# Reading a nanobody interface on a putative GNAT acetyltransferase

The starting design is a 116-residue nanobody that sets its CDR loops against helices and neighbouring loops of its target, a putative GNAT family acetyltransferase from Xylariaceae. Every structure and binding change here is a computed prediction, not an experimental observation.

Target sequence: MREVPSPRLEDTEADVDGVWPDPADRAFMAGLWEDYVKPRSQAVRESQGEGVYVLELLAVHPGYQRLGAGAALVTWGTMAADELQVKAVVEGTPAGRRVYEKCGLRVEIEEMPFDLLQGFTDRAKPKLAFMTREPVP

Starting nanobody: QVQLQESGGGLVQAGGSLRLSCAASGNTFSIFIMGWYRQAPGKEREFVAGIFLGATNYADSVKGRFTISRDNAKNTVYLQMNSLKPEDTAVYYCAAFVGRTGRDYWGQGTQVTVSS

The predicted pose of the binder on its target:
Amino acid sequence: MREVPSPRLEDTEADVDGVWPDPADRAFMAGLWEDYVKPRSQAVRESQGEGVYVLELLAVHPGYQRLGAGAALVTWGTMAADELQVKAVVEGTPAGRRVYEKCGLRVEIEEMPFDLLQGFTDRAKPKLAFMTREPVP
Amino acid sequence: QVQLQESGGGLVQAGGSLRLSCAASGNTFSIFIMGWYRQAPGKEREFVAGIFLGATNYADSVKGRFTISRDNAKNTVYLQMNSLKPEDTAVYYCAAFVGRTGRDYWGQGTQVTVSS
Repeated sequence: MREVPSPRLEDTEADVDGVWPDPADRAFMAGLWEDYVKPRSQAVRESQGEGVYVLELLAVHPGYQRLGAGAALVTWGTMAADELQVKAVVEGTPAGRRVYEKCGLRVEIEEMPFDLLQGFTDRAKPKLAFMTREPVP
Repeated sequence: QVQLQESGGGLVQAGGSLRLSCAASGNTFSIFIMGWYRQAPGKEREFVAGIFLGATNYADSVKGRFTISRDNAKNTVYLQMNSLKPEDTAVYYCAAFVGRTGRDYWGQGTQVTVSS
């Protein structure tokens, strides 16, 4: 692991990147993020300036779990997308997929590719579907 | 800003078990990957385990003995450490990577000491 001292004080942008202990770890994280955002970035480009509403990775509050919080949070997001009249998009895990489908999202990409990670054979990659929903008027 | 706080470290005999916890607070919706690193005296900090959306990764030295898990409702990551060896003695650090900014956050560490 890389030693984690204060890095270069004169380089503020280097401070934002933090310190990963191994260049391979940094390359893995960068590739993972780059591949992860590709479908949502394509959807933004296809929106021709209108944008999309991204249903971010949600932490489910304990109170919401007892009230069907997954569907409620997704519905709150799709209502916001309807207000803006844009698509809603999400990178869905297998566990979340049924909730998204019940809320009107449909699979566009069954298994998101992680091509930048092909050299990391000893590391697990997430299994994600890219799902979208058209706004309702 | 994200703050990470580790707990659960301590002294344990070889063969024993410990469970580390890392509670995340602040703007936790932007956390992309969470993981554990460790640093033994006189050595470099090394990767132990990481988790992203259910995908888990482990250092070879801990595979089969350590398990990482995440409780999104509590914004907490756990490291279950079984079959502990003296070589596992280190300060264990929790880390979070925020992909949108490329910034990583670290806790202050928790000491794990495994006696023979």

Numbering is sequential along each chain, with no antibody scheme. The nanobody's CDR1 rests on the target helix bearing Met29, Leu32, Trp33 and Tyr36. CDR2 reaches the target loop from Arg123 to Leu128, while CDR3 meets target Trp20, Met29 and Trp33. Each variant is built from, and compared with, the best so far: the working design.

## 1. What does p.Phe97Arg do in CDR3?

Result: The edit is predicted to impair binding, and the starting design stays.

The binder's Phe97 lies against target Trp20 and Met29. With arginine, the model cannot place the nanobody reliably. A flexible, charged side chain is probably a poor substitute for a ring beside these nonpolar partners.

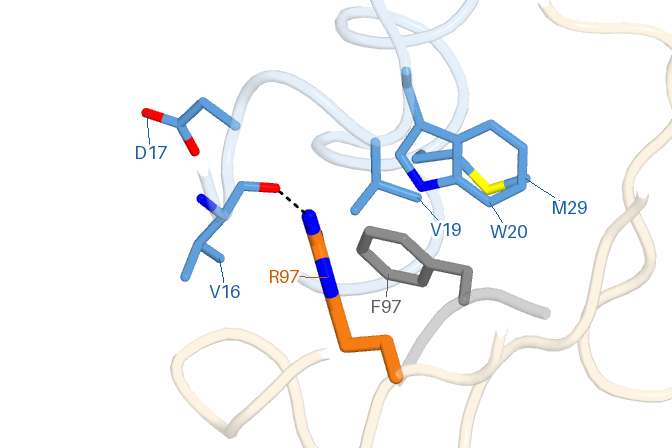
Position 97, p.Phe97Arg, near target Trp20 and Met29, with the old side chain gray, the new one orange and target residues blue. Dashes in these pictures mark polar contacts in a single prediction; only those that persist from model to model count as bonds in the text.

## 2. How does p.Ala55Asp fare in CDR2?

Result: This variant ranks lower and is dropped.

The binder's Ala55 nestles against target Ala124, Lys125 and Pro126. Aspartate leaves the binding mode uncertain, despite the nearby lysine. Plausibly, its carboxylate loses surrounding water here without gaining a good partner.

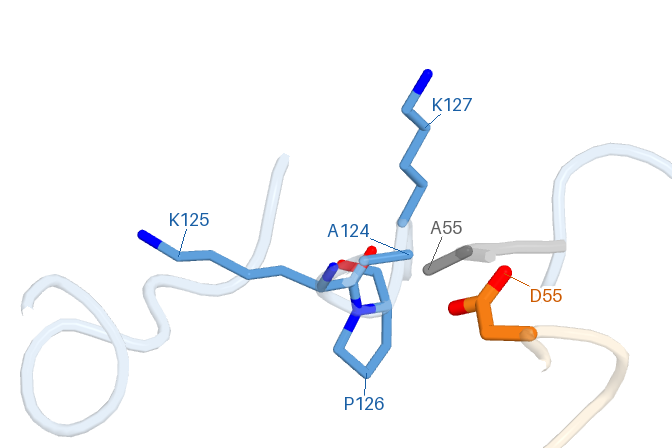
The p.Ala55Asp site beside target Ala124, Lys125, Pro126 and Lys127.

## 3. What comes of p.Phe32Met + p.Phe52Val + p.Gly99Met, spanning all three CDRs?

Result: The calculation disfavors the combination, so none of it is kept.

The binder's Phe32 covers target Leu32, Trp33 and Tyr36, its Phe52 meets Leu32, Tyr36 and Pro126, and its Gly99 grazes Trp33. No dependable arrangement emerges after the edits. Removing both rings may strip too much cover from the helix, though no single edit can be blamed.

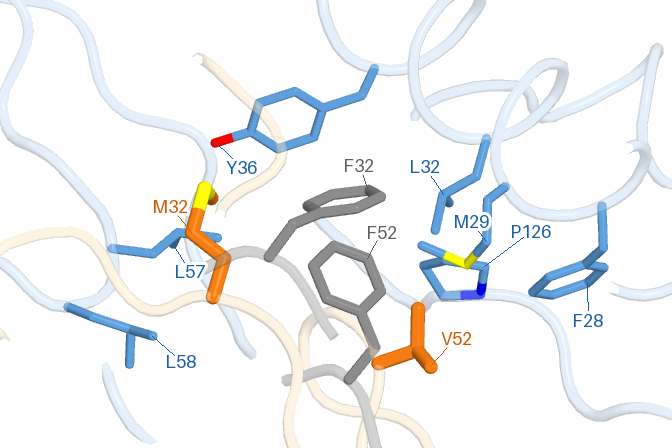
The p.Phe32Met and p.Phe52Val sites with target Phe28, Leu32, Tyr36 and Pro126.

## 4. Does p.Leu53Ile matter in CDR2?

Result: The modelled interaction gets stronger, and this becomes the working design.

Isoleucine keeps leucine's contacts with target Thr93 and Leu128 but exchanges Leu57 for Tyr36. The nanobody shifts: its Phe52 moves from target Tyr36 to Phe28, Arg45 reaches Pro21, Arg103 reaches Asp15, and Ala55 leaves Lys125. The two side chains are equally large, so branching nearer the backbone probably gives a better fit.

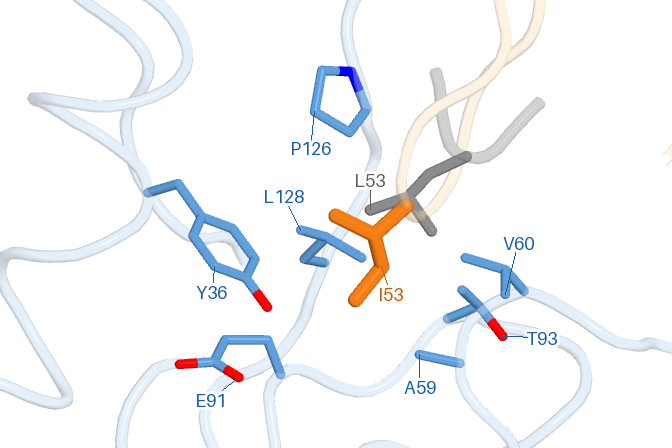
The p.Leu53Ile edit among target Tyr36, Thr93, Pro126 and Leu128.

## 5. What happens with p.Gly102Pro in CDR3?

Result: Predicted binding weakens, and glycine stays.

The backbone of binder Gly102 hydrogen-bonds to target Arg26, which proline only brushes. Next door, binder Arg103 loses its salt bridges to target Asp15 and Asp17. Proline's ring restricts the backbone and may force an awkward loop shape.

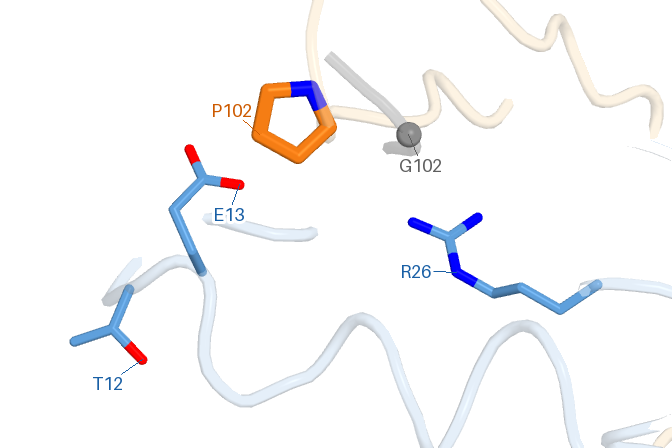
The p.Gly102Pro site near target Thr12, Glu13 and Arg26.

## 6. And p.Ala95Leu, at the base of CDR3?

Result: The variant ranks higher, so Leu95 joins Ile53 in the working design.

Alanine touches target Trp20, while leucine also reaches Met29, probably filling spare nonpolar space. As the nanobody resettles, its Phe97 gains target Ala30. Binder Arg103 loses its salt bridges to Asp15 and Asp17 here too, suggesting they are dispensable.

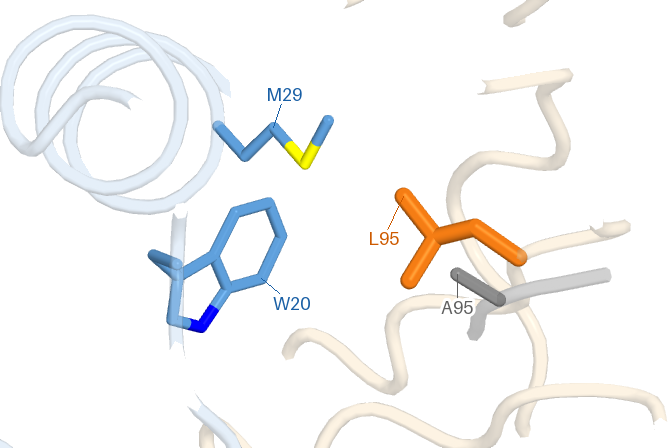
The p.Ala95Leu edit with target Trp20 and Met29.

## 7. What does p.Ile33Pro do in CDR1?

Result: The modelled interaction gets much weaker, and the edit is discarded.

The binder's Ile33 sits on target Met29 and Leu32. Proline keeps Met29 but swaps Leu32 for Trp33. In the shifted complex, binder Phe32 loses target Leu32 and Tyr36, Phe52 returns from Phe28 to Tyr36, and Ala55 regains Lys125. Proline seems to disturb its aromatic neighbour as well as its own site.

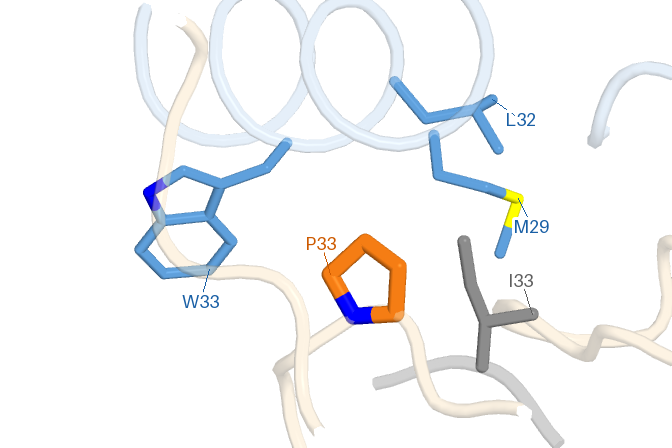
The p.Ile33Pro site against target Met29, Leu32 and Trp33.

## 8. How does CDR3 respond to p.Gly99Arg + p.Arg100Tyr + p.Thr101Met?

Result: The calculation strongly disfavors this set, leaving the working design unchanged.

Beforehand, the backbone of binder Gly99 hydrogen-bonds to target Trp33, Arg100 forms a salt bridge with target Glu3, and Thr101 has no consistent partner. The variant yields no trustworthy placement. Crowding at 99 or the missing charge at 100 could be responsible, but their effects cannot be separated.

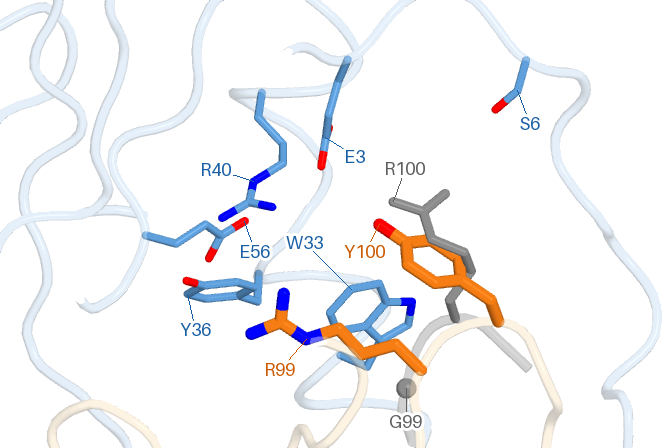
The p.Gly99Arg and p.Arg100Tyr edits, overlaid on the earlier design's pose, near target Glu3, Trp33 and Tyr36.

## 9. Where does p.Phe32Met + p.Asn57Phe + p.Gly99Ile lead?

Result: It ranks far lower and is set aside.

The nanobody docks differently. Its Met32 makes no lasting contact, vacating target Leu32, Trp33 and Tyr36. Binder Asn57 had met target Arg123 and hydrogen-bonded to the Ala124 backbone, whereas phenylalanine lies on Phe28. Binder Ile99 touches target Leu9 and Trp33 without glycine's backbone hydrogen bond. The new nonpolar contacts apparently cannot offset the combined losses.

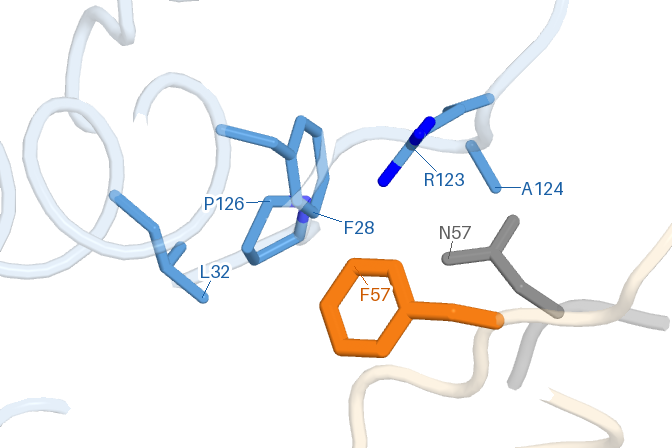
The p.Asn57Phe site with target Phe28, Arg123 and Ala124.

## 10. What about p.Gly102Asn in CDR3?

Result: Predicted binding is about the same, so the working design keeps glycine.

Asparagine preserves the backbone hydrogen bond to target Arg26 and adds side-chain bonding to it. That brings no clear gain, perhaps because water already satisfies these polar groups.

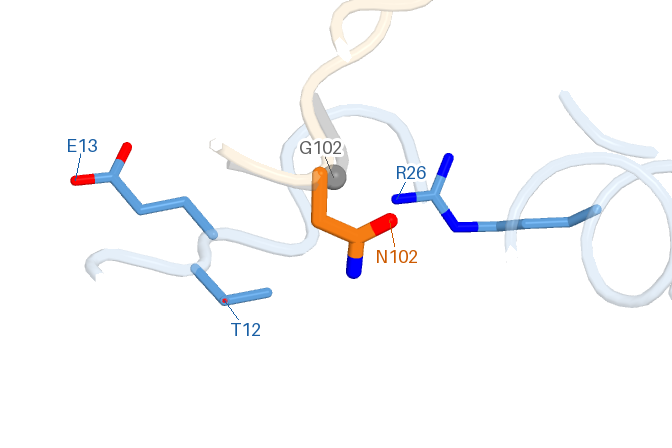
The p.Gly102Asn edit beside target Thr12, Glu13 and Arg26.

## 11. Does p.Asp104Glu make a difference in CDR3?

Result: The ranking hardly moves, and aspartate stays.

Both acids lie against target Trp20, hydrogen-bond to it and form a salt bridge with Arg26. The extra methylene seems simply to be accommodated.

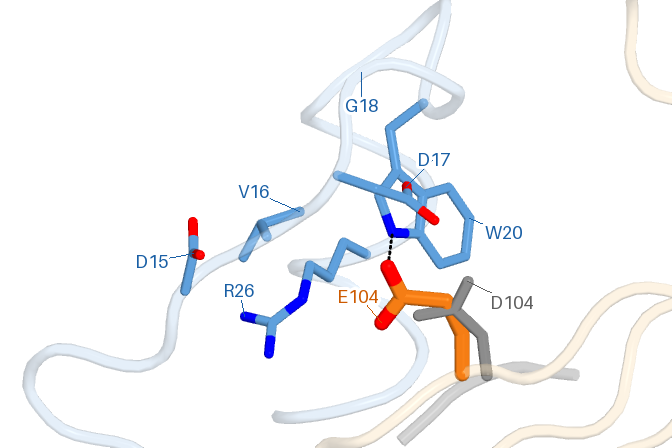
The p.Asp104Glu edit with target Trp20 and Arg26.

## 12. What follows from p.Gly102Asn + p.Arg103Thr + p.Asp104Tyr in CDR3?

Result: The combination is predicted to improve binding, and all three edits enter the working design.

Binder Tyr104 gives up aspartate's hydrogen bond and salt bridge but spreads across target Trp20, Pro21, Arg26 and Met29. Binder Asn102 lacks the backbone bond to Arg26 and only skims target Thr12 and Ala30. Position 103 trades a faint touch on target Glu13 for one on Thr12, and the shift takes binder Ala55 off Pro126.

The ring's broad packing is a plausible source of the gain, especially as Asn102 alone was neutral, but no variant isolates it.

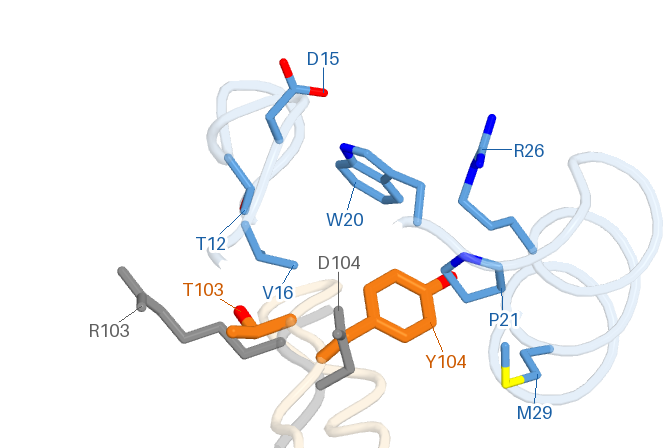
The p.Asp104Tyr and p.Arg103Thr edits with target Thr12, Trp20, Pro21, Arg26 and Met29.

## 13. How does p.Ile33Pro behave in this background?

Result: It is disfavored by the calculation, and isoleucine remains.

Proline only grazes target Met29 and Leu32, where isoleucine sat firmly. The nanobody moves and its Phe32 loses target Leu32, Trp33 and Tyr36. Binder Phe52 gains Tyr36, and Ala55 gains Lys125 and Pro126, apparently too little compensation. Both proline variants suggest that Ile33 helps seat Phe32.

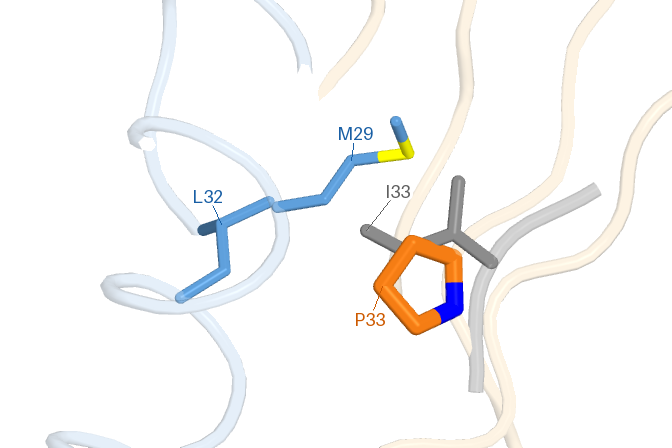
The p.Ile33Pro site beside target Met29 and Leu32.

## 14. What does p.Asn102His change in CDR3?

Result: The modelled interaction is essentially unchanged, so asparagine is retained.

Histidine rests on target Asp11 and Ala30, replacing asparagine's light contact with Thr12 and Ala30. This position appears tolerant of polar side chains while gaining little from them.

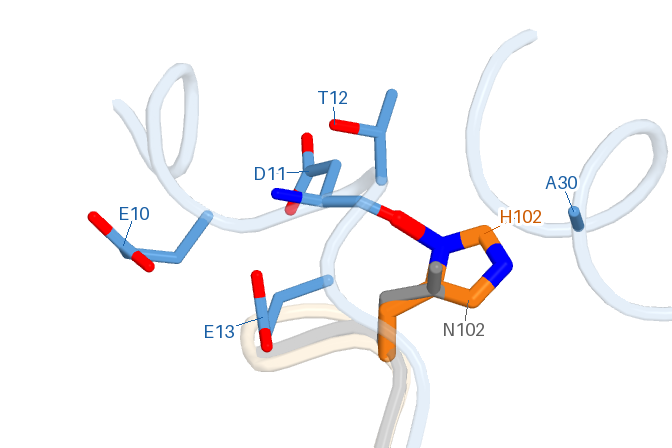
The p.Asn102His edit near target Asp11, Thr12 and Ala30.

## 15. How does p.Gly54His play out in CDR2?

Result: The variant ranks about level and is not adopted.

Glycine scarcely meets target Thr93 and Pro126. Histidine lies against Pro126 and Lys127 and hydrogen-bonds to the Lys127 backbone, while a shift brings binder Ala55 onto Lys125 and Pro126. These added contacts do not explain the flat outcome.

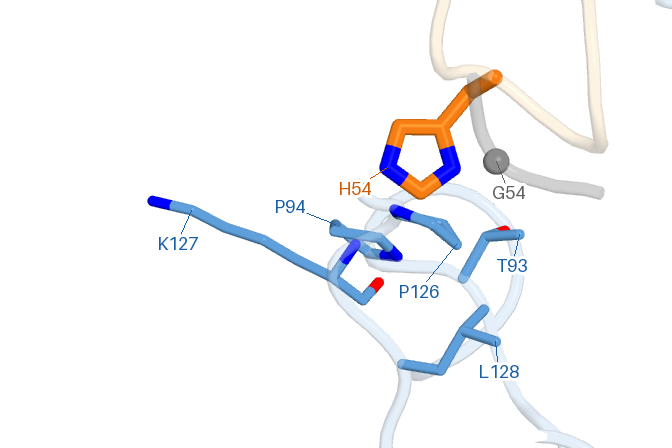
The p.Gly54His edit with target Thr93, Pro126 and Lys127.

## What this target wants from a binder

The best design is variant 12, carrying p.Leu53Ile + p.Ala95Leu + p.Gly102Asn + p.Arg103Thr + p.Asp104Tyr. It ranks far above the start, with a confidently predicted interface.

Final nanobody: QVQLQESGGGLVQAGGSLRLSCAASGNTFSIFIMGWYRQAPGKEREFVAGIFIGATNYADSVKGRFTISRDNAKNTVYLQMNSLKPEDTAVYYCLAFVGRTNTYYWGQGTQVTVSS

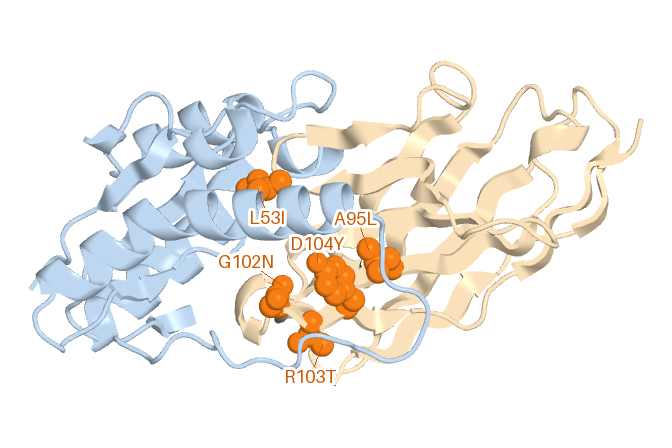
The whole final complex, with the target pale blue, the binder pale orange and side chains that differ from the start as orange spheres.

The predictions favor nonpolar cover over the target's Phe28 to Tyr36 stretch: aromatic rings at binder positions 32, 52 and 97, and branched aliphatic side chains at 33, 53 and 95. The favored design also lays Tyr104 across target Trp20, Pro21, Arg26 and Met29, with framework Trp106 on Val19 and Pro21.

It keeps a small Ala55 and hydrogen bonds from binder Asn57 to the target's Ala124 backbone, Tyr37 to Asp25, and the Gly99 backbone to Trp33. Support for Phe32, Phe52, Asn57 and Gly99 rests on contacts and combined edits only.

Extra polar contacts at 54 and 102 bring no clear predicted gain, and the salt bridges at 103 and 104 appear expendable. The calculations argue against proline at 33 or 102, arginine at 97, aspartate at 55, and combinations that replace Gly99 along with other contacting residues.